Target, a bacterial corrinoid adenosyltransferase: MKIYTKTGDAGETGFYGGQRAPKDHIRIVAYGEVDELNSVLGVARAEGLPAPIEAILLAAQHDLFCVGAELASPPPQKREMDLIGPDRFTALEDAIDQLEADLPPLRQFILPAGARTSAMLHLARSICRRAERSVVTLMHAETLREEPLIYLNRLGDLLFVCARAANAAAGMEDEPWQKPER

Starting design, a 65-residue minibinder: SIDPESLTLEEASEVVVEHMAENGIILDDEHIEVVKYMYKKLNGEPPKYQAQLNDIMELLIYTYL

Here is the predicted structure of the unmutated complex.
């Protein structure tokens, strides 16, 4: 192996040592969080979802690959990596509206529990929120389009209602949180 | 829509009061700052989706319980 050594002492040391590694680590974390989210959607699908939720998650997995690819691209980002646009946000919003129309209004804070599919979807929502936070951290450190963040924020909203819908499809009620103490 | 910085306790209570009362938490002036923060995130609109309302309630529970 020939070390690429002498374009500048600070360059190679900086490449392995500190400044670049924290930025690349932040990018790798953000991409990895989206990849984990996509895997959890796959786990939920493998359990067997009601058909409308299955279709929603399949489309989301394709979208998340696009989101992940954009996040993994170091600056300057090329326009061909702009794979997620407002039509994908609209698709998520339409799905939320359709699912919410068939659910009772949310009256209480609910536990992330119920049918196995609902529990997996609640887990996916939490992982989606973590991925969203990692993208915010990346955006503070690097120039990035807003569209990946907008998508993840709305996907988290959708996963919550999917979890409620999965409980309803299984004939189960959401379980309200009860404040401790009298 | 409402300017988040001018939000009153009564307006904040109308947004979340039924959910918080059923969870045993009564809104007070300290809770207004959480509701203002969430309104700014929603560009001055009340929560539209059930998940957004749940996020407000979750933050209130963890912040002021």
């Amino acid at each position: 192996m020939k070390i690429y050594t002498k374009t500048g002492d600070a360059g190679e040391t900086g490449f392995y040592g500190g400044q670049r590694a924290p930025k690349d680590h932040i990018r790798i974390v953000a991409y990895g969080e989206v990849d984990e989210l996509n895997s959890v959607l796959g786990v939920a699908r493998a359990e067997g979802l009601p058909a409308p939720i299955e279709a929603i998650l399949l489309a989301a997995q394709h979208d998340l690959f696009c989101v992940g690819a954009e996040l993994a691209s170091p600056p300057p980002q090329k326009r061909e990596m702009d794979l997620i646009g407002p039509d994908r946000f609209t698709a998520l919003e339409d799905a939320i509206d359709q699912l919410e129309a068939d659910l009772p209004p949310l009256r209480q804070f609910i536990l992330p529990a119920g049918a196995r599919t609902s529990a997996m979807l609640h887990l996916a929502r939490s992982i989606c929120r973590r991925a969203e936070r990692s993208v915010v951290t990346l955006m503070h450190a690097e120039t990035l389009r807003e569209e990946p963040l907008i998508y993840l924020n709305r996907l988290g909203d959708l996963l919550f209602v999917c979890a409620r819908a999965a409980n309803a499809a299984a004939g189960m009620e959401d379980e309200p949180w009860q404040k401790p103490e009298r | 829509s409402i300017d988040p910085e001018s939000l009153t306790l009564e307006e904040a209570s109308e947004v979340v009061v039924e959910h918080m009362a059923e969870n045993g938490i009564i809104l007070d002036d300290e809770h207004i700052e959480v509701v203002k923060y969430m309104y700014k995130k929603l560009n001055g609109e009340p929560p539209k989706y059930q998940a957004q309302l749940n996020d407000i309630m979750e933050l209130l529970i963890y912040t002021y319980l």

The target site combines a helical face, where Phe160 lies among the charged Arg125, Arg129 and Asp157, with loops carrying Leu106 to Ile110 and Trp177 to Lys179. The starting binder meets it mainly through helix 3. Below, residues numbered up to 65 are the binder's, and higher numbers are the target's. All structures and binding changes here are computational predictions, not experimental observations.

## Design 1

What does N54I, in the binder's helix 3, do?

Prediction: Computed binding goes down. Asn54 rests against target Phe109 and Phe160, which might seem to invite a hydrophobic residue. With isoleucine, however, the binder cannot be placed reliably, so contacts offer no explanation. The starting design remains the current lead.

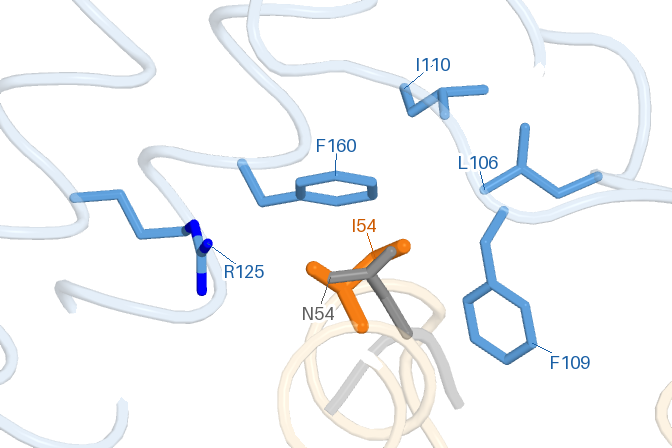
N54I near target Phe109 and Phe160, with the old side chain gray, the new one orange and target residues blue. Only one of the repeated predictions is pictured each time, with dashes for its possible hydrogen bonds; the text follows the consensus of the predictions, so the two can differ.

## Design 2

How does the helix 3 pair D55Y+E58R fare?

Prediction: Predicted affinity is lower, and the pair is dropped. Asp55 forms salt bridges with target Arg125 and Arg129, while Glu58 lies against Phe109. The variant has no dependable pose. Removing acids and adding a positive charge near arginines is plausibly unfavorable, but neither replacement is tested alone.

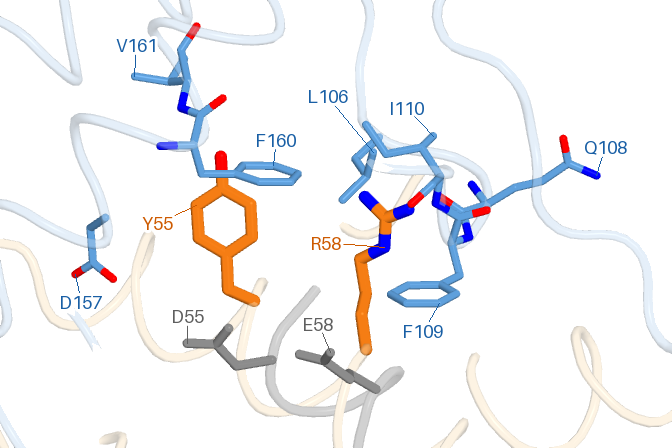
D55Y+E58R laid onto the earlier design's pose, near target Phe109, Asp157 and Phe160.

## Design 3

What follows from A51Q, also in helix 3?

Prediction: This replacement lowers computed binding, so alanine stays. Ala51 fits against target Asp157 and Phe160. Glutamine may be too long for that space, although the variant's placement is too uncertain to show it.

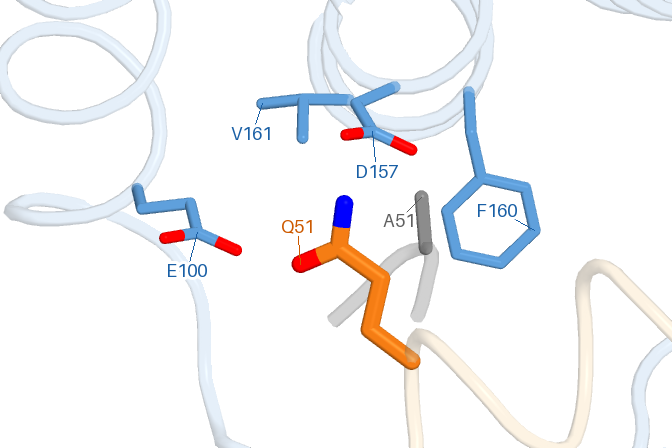
A51Q beside target Asp157 and Phe160.

## Design 4

What happens when N54Q lengthens the side chain by one carbon?

Prediction: Computed binding goes up. Gln54 retains contact with target Phe109 and Phe160 and adds a hydrogen bond to the backbone of Ile110. The extra reach probably brings the amide to a polar partner beside the rings. Elsewhere, binder Asn23 now touches target Gln108 and Phe109 and hydrogen-bonds to the Trp177 backbone. N54Q enters the current lead.

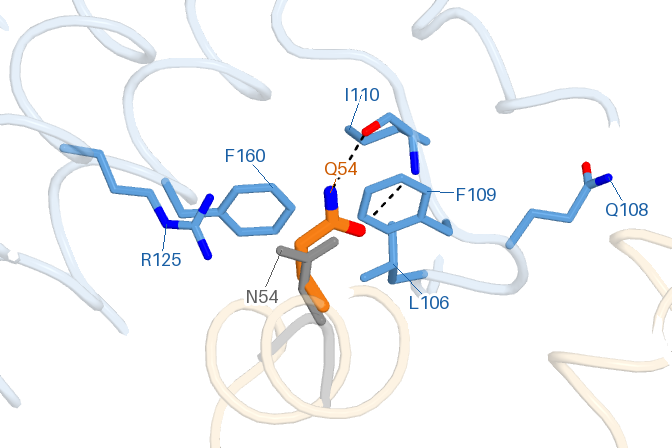
N54Q among target Phe109, Ile110 and Phe160.

## Design 5

How does Y49N+I61Y, in a loop and helix 3 respectively, compare?

Prediction: The pair has lower predicted affinity and is not kept. Tyr49 lies against target Ile96, Arg154 and Asp157; Asn49 hydrogen-bonds to Asp157 but loses Arg154. Ile61 touches target Phe109 and Trp177, whereas Tyr61 keeps only Trp177. The binder also shifts, trading contacts made by His19 and Glu22 for others at Ile25, Leu27 and Asp29. Lost packing at either replaced position could be responsible.

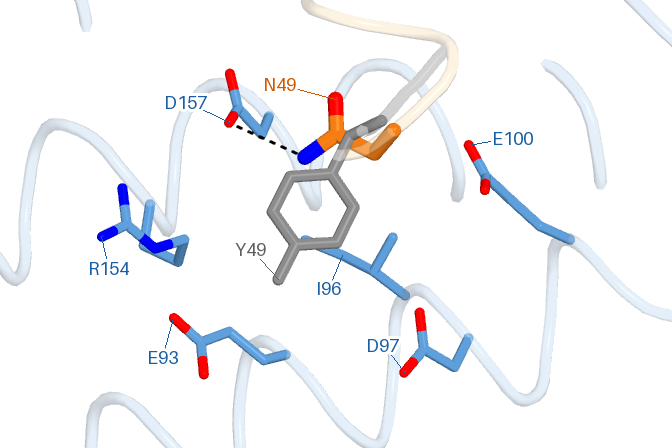
Y49N near target Ile96, Arg154 and Asp157.

## Design 6

What is the effect of I25G, which removes a loop side chain?

Prediction: Predicted affinity is higher. Ile25 leans on target Trp177 and Lys179, while Gly25 only grazes Arg107 and Gln108. The pose shifts, and binder His19 and Glu22 lose contacts with target residues 106 to 108. In exchange, the Gly24 backbone hydrogen-bonds to target Gln108, Ile26 settles against that residue, and Leu27 pairs backbone to backbone with Arg107. Glycine's flexibility may let the loops align. I25G is carried forward.

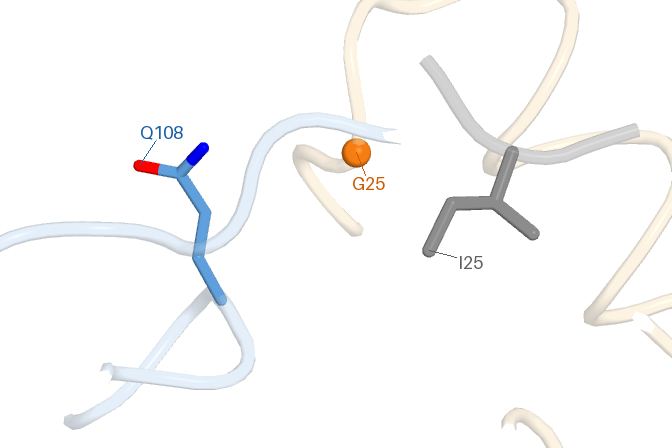
I25G near target Gln108, with the old binder laid onto the new pose.

## Design 7

What does E58N do in helix 3?

Prediction: Computed binding goes down sharply. Glu58 lies against target Phe109, which the shorter asparagine hardly reaches, and binder Gly24 loses its hydrogen bond to target Gln108. Side-chain length appears to matter for covering this ring. The current lead is unchanged.

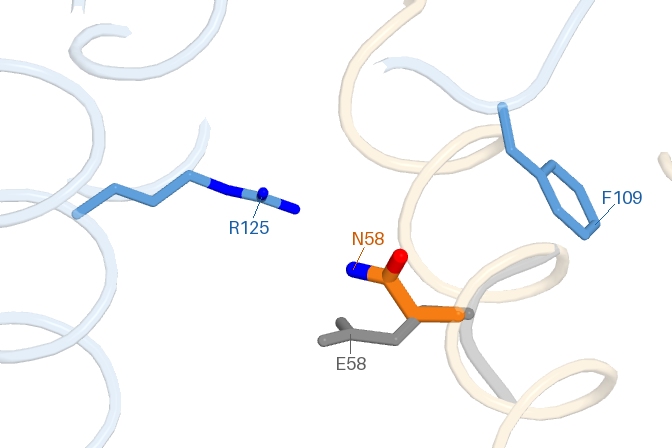
E58N beside target Phe109 and Arg125.

## Design 8

How does A51S+E58Q, both in helix 3, turn out?

Prediction: Together they raise computed binding. Ser51 preserves alanine's packing against target Asp157 and Phe160 and adds hydrogen bonds to Arg125, Arg129 and Asp157. Gln58, as long as glutamate, stays against Phe109. A small hydroxyl group seems well suited to this charged cluster, though the gain cannot be assigned to either replacement alone. Both join the current lead.

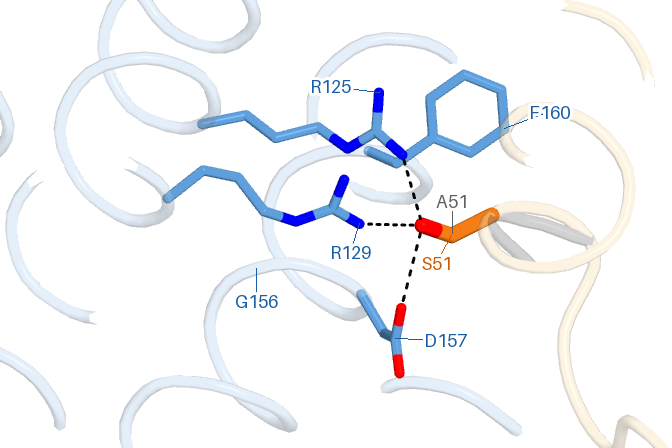
A51S among target Arg125, Arg129, Asp157 and Phe160.

## Design 9

What comes of making position 54 hydrophobic with Q54L?

Prediction: Predicted affinity is lower. Leucine touches target Leu106 as well as Phe109 and Phe160, but cannot make glutamine's hydrogen bond to the Ile110 backbone. Binder Ser51 also loses its bonding to target Arg125, and Ile26 leaves Gln108. The added packing apparently does not repay these losses, and Gln54 stays.

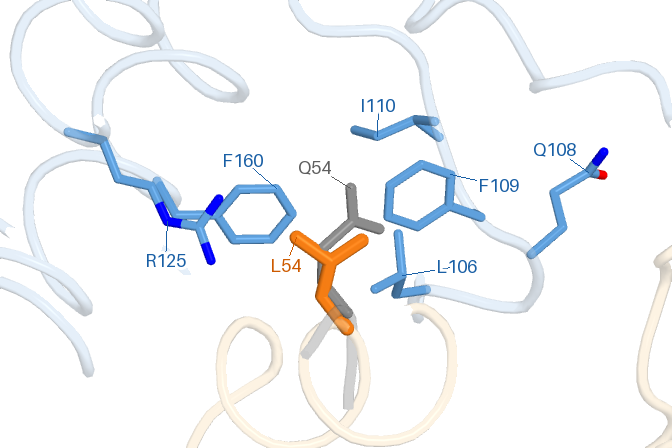
Q54L near target Leu106, Phe109, Ile110 and Phe160.

## Design 10

What does I26Q+S51R, in a loop and helix 3, produce?

Prediction: Computed binding falls steeply, and neither replacement is kept. Gln26 touches target Gln108 as isoleucine does. Arg51 gains a salt bridge with target Asp157 and hydrogen bonds to Asn153 and Gly156, but brings positive charge close to Arg129. Binder Asp55 moves away from the like-charged Asp157 yet loses its salt bridge to Arg125. Crowding and repulsion may outweigh the new bonds, although Gln26 could contribute.

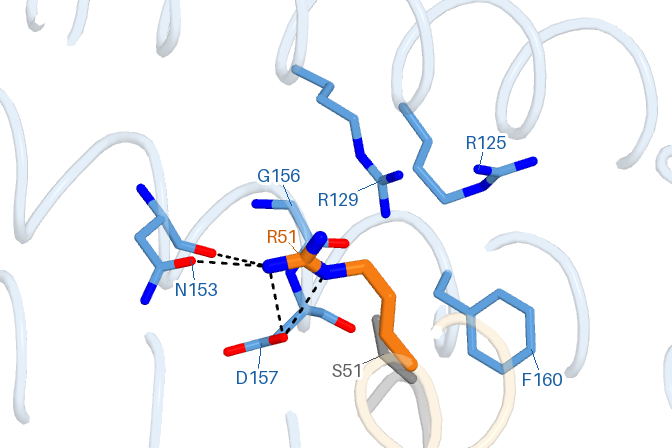
S51R among target Arg125, Arg129, Asn153 and Asp157.

## Design 11

How does the loop replacement L27K fare?

Prediction: It lowers predicted affinity. The Leu27 backbone hydrogen-bonds to target Arg107, whereas Lys27 merely brushes Gln108. Binder Ile26 loses its packing, and Gln50 rearranges its contacts. Since the lost bonds at 27 involve its backbone, leucine may act by holding the loop in shape. It is retained.

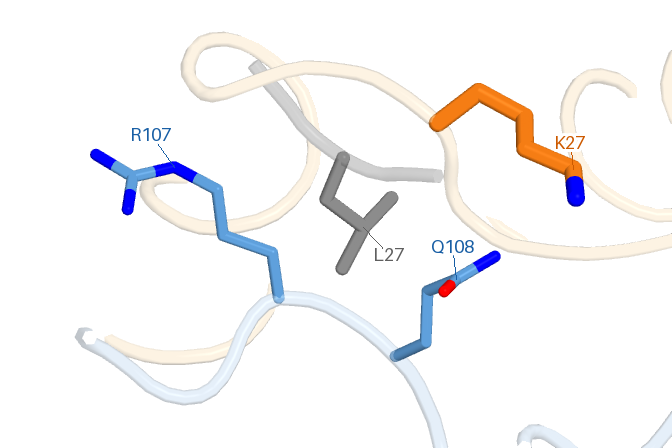
L27K beside target Arg107 and Gln108.

## Design 12

What happens when S51Y puts a ring into helix 3?

Prediction: Computed binding goes down. Tyr51 packs broadly and still hydrogen-bonds to target Arg125 and Arg129, but lacks serine's bond to Asp157. As with Arg51, binder Asp55 loses its salt bridge to Arg125, suggesting that bulk here disrupts a neighbor. The current lead keeps serine.

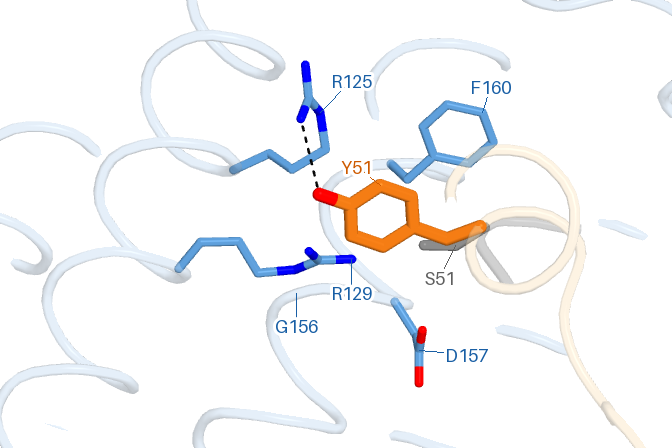
S51Y near target Arg125, Arg129, Asp157 and Phe160.

## Design 13

What is the result of the loop replacements I26H+Y49K?

Prediction: Predicted affinity is much lower, so the pair is set aside. His26 keeps contact with target Gln108 and adds Arg107. Lys49 stays on Ile96 and forms a salt bridge with Asp97, but gives up tyrosine's packing against Arg154 and Asp157. Binder Leu27 and Ser51 also lose some backbone hydrogen bonding. The missing aromatic surface is a possible cause, though its effect is not isolated.

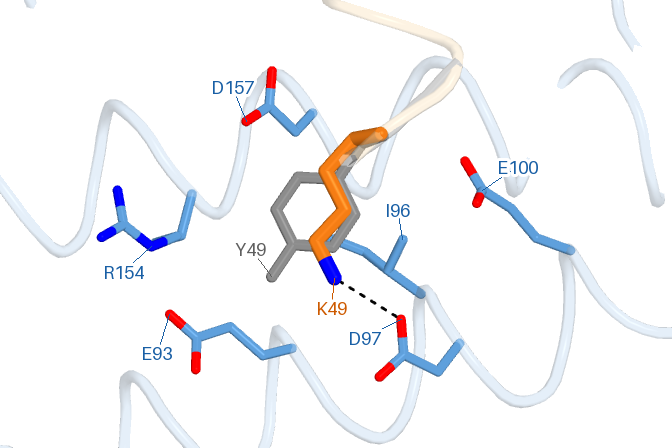
Y49K among target Ile96, Asp97, Arg154 and Asp157.

## Design 14

What does a negative charge in the loop, L27E, do?

Prediction: Computed binding drops. Glu27 finds no lasting target partner, and leucine's backbone bonds to target Arg107 vanish. Binder Ile26 and Gln50 change just as they do with lysine. Opposite charges giving similar losses suggest that the loop depends on hydrophobic Leu27, which stays.

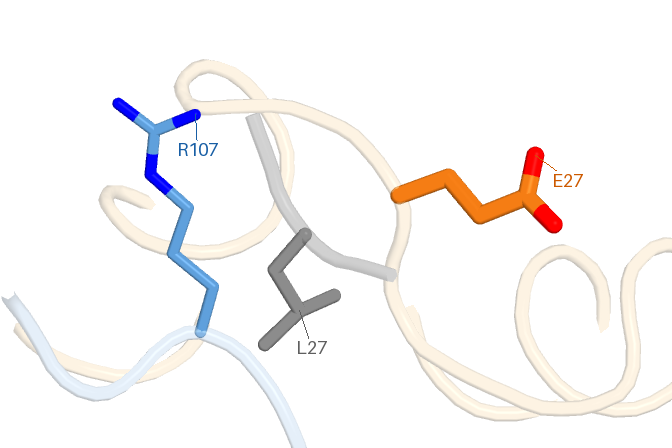
L27E beside target Arg107.

## Design 15

How does Q58I, in helix 3, compare with the current lead?

Prediction: Its predicted affinity is far lower. Gln58 rests on target Phe109, while isoleucine makes only glancing contact with Phe109 and Arg125. As with asparagine, the side chain probably lacks the reach, and hydrophobicity does not appear to compensate. Gln58 remains.

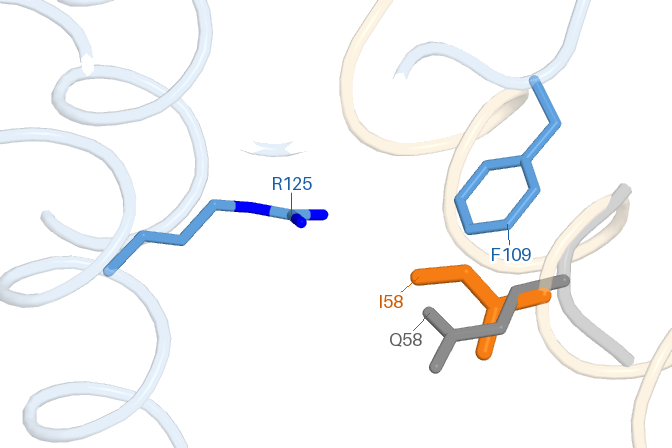
Q58I near target Phe109 and Arg125.

## Design 16

What follows from A21E, in helix 1?

Prediction: Computed binding rises. Ala21 has no persistent contact with the target, but Glu21 forms a salt bridge with target Lys179. The gain likely comes from adding a complementary charge without disturbing other contacts. A21E joins the current lead.

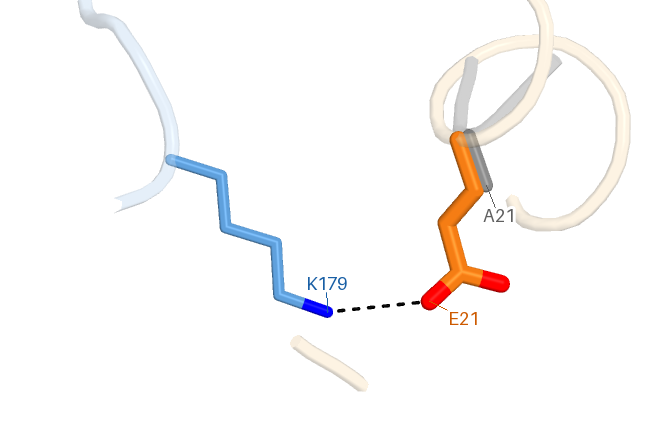
A21E beside target Lys179.

## Design 17

What does an aromatic replacement in helix 3, Q54Y, do?

Prediction: Predicted affinity is lower, and glutamine is kept. Tyr54 spreads over target Leu106, Phe109, Ile110, Arg125 and Phe160 but lacks the hydrogen bond to the Ile110 backbone. Binder Gly24 and Ile26 lose their contacts with Gln108, and Ser51 loses a bond to Arg125. As with leucine, wider packing seems a poor exchange for well-placed polar bonds.

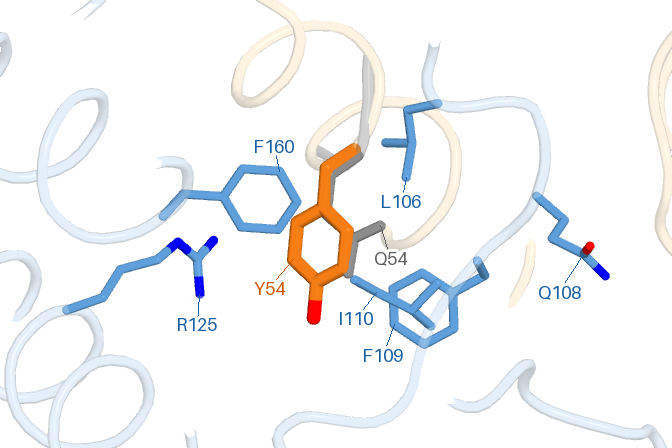
Q54Y among target Leu106, Phe109, Ile110, Arg125 and Phe160.

## What the target wants

The best design overall is Design 16, carrying A21E+I25G+A51S+N54Q+E58Q, with predicted affinity far higher than the start and a confidently modelled interface.

Its sequence: SIDPESLTLEEASEVVVEHMEENGGILDDEHIEVVKYMYKKLNGEPPKYQSQLQDIMQLLIYTYL

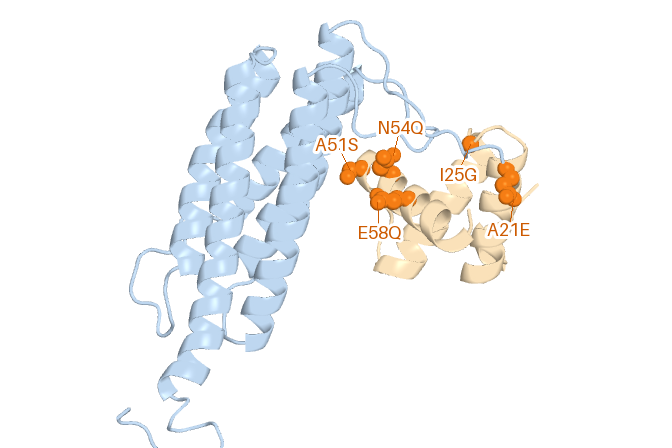
The whole final complex, with the target pale blue, the binder pale orange and side chains that differ from the start as orange spheres.

The predictions favor a helix 3 whose side chains match the site in length as well as chemistry. At binder position 54, glutamine packs against target Phe109 and Phe160 while bonding to the Ile110 backbone. Position 58 suits glutamine or glutamate, long enough to lie on Phe109. Position 51 suits a small residue, with serine bonding into the target's charged cluster and leaving Asp55 paired with Arg125 and Arg129.

Around this core, the favored binder keeps aromatic Tyr49, hydrogen-bonding Gln50 and hydrophobic Met57, Ile61 and Leu65, though none is tested alone. Glycine at 25 and leucine at 27 appear to align the binder's loop with target Arg107 and Gln108, and an acid at 21 complements target Lys179.

The predictions disfavor bulk at 51, hydrophobic or aromatic replacements at 54, short or beta-branched residues at 58, and charge at 27. Across the site, they tend to favor new contacts that leave the core's hydrogen bonds and salt bridges in place.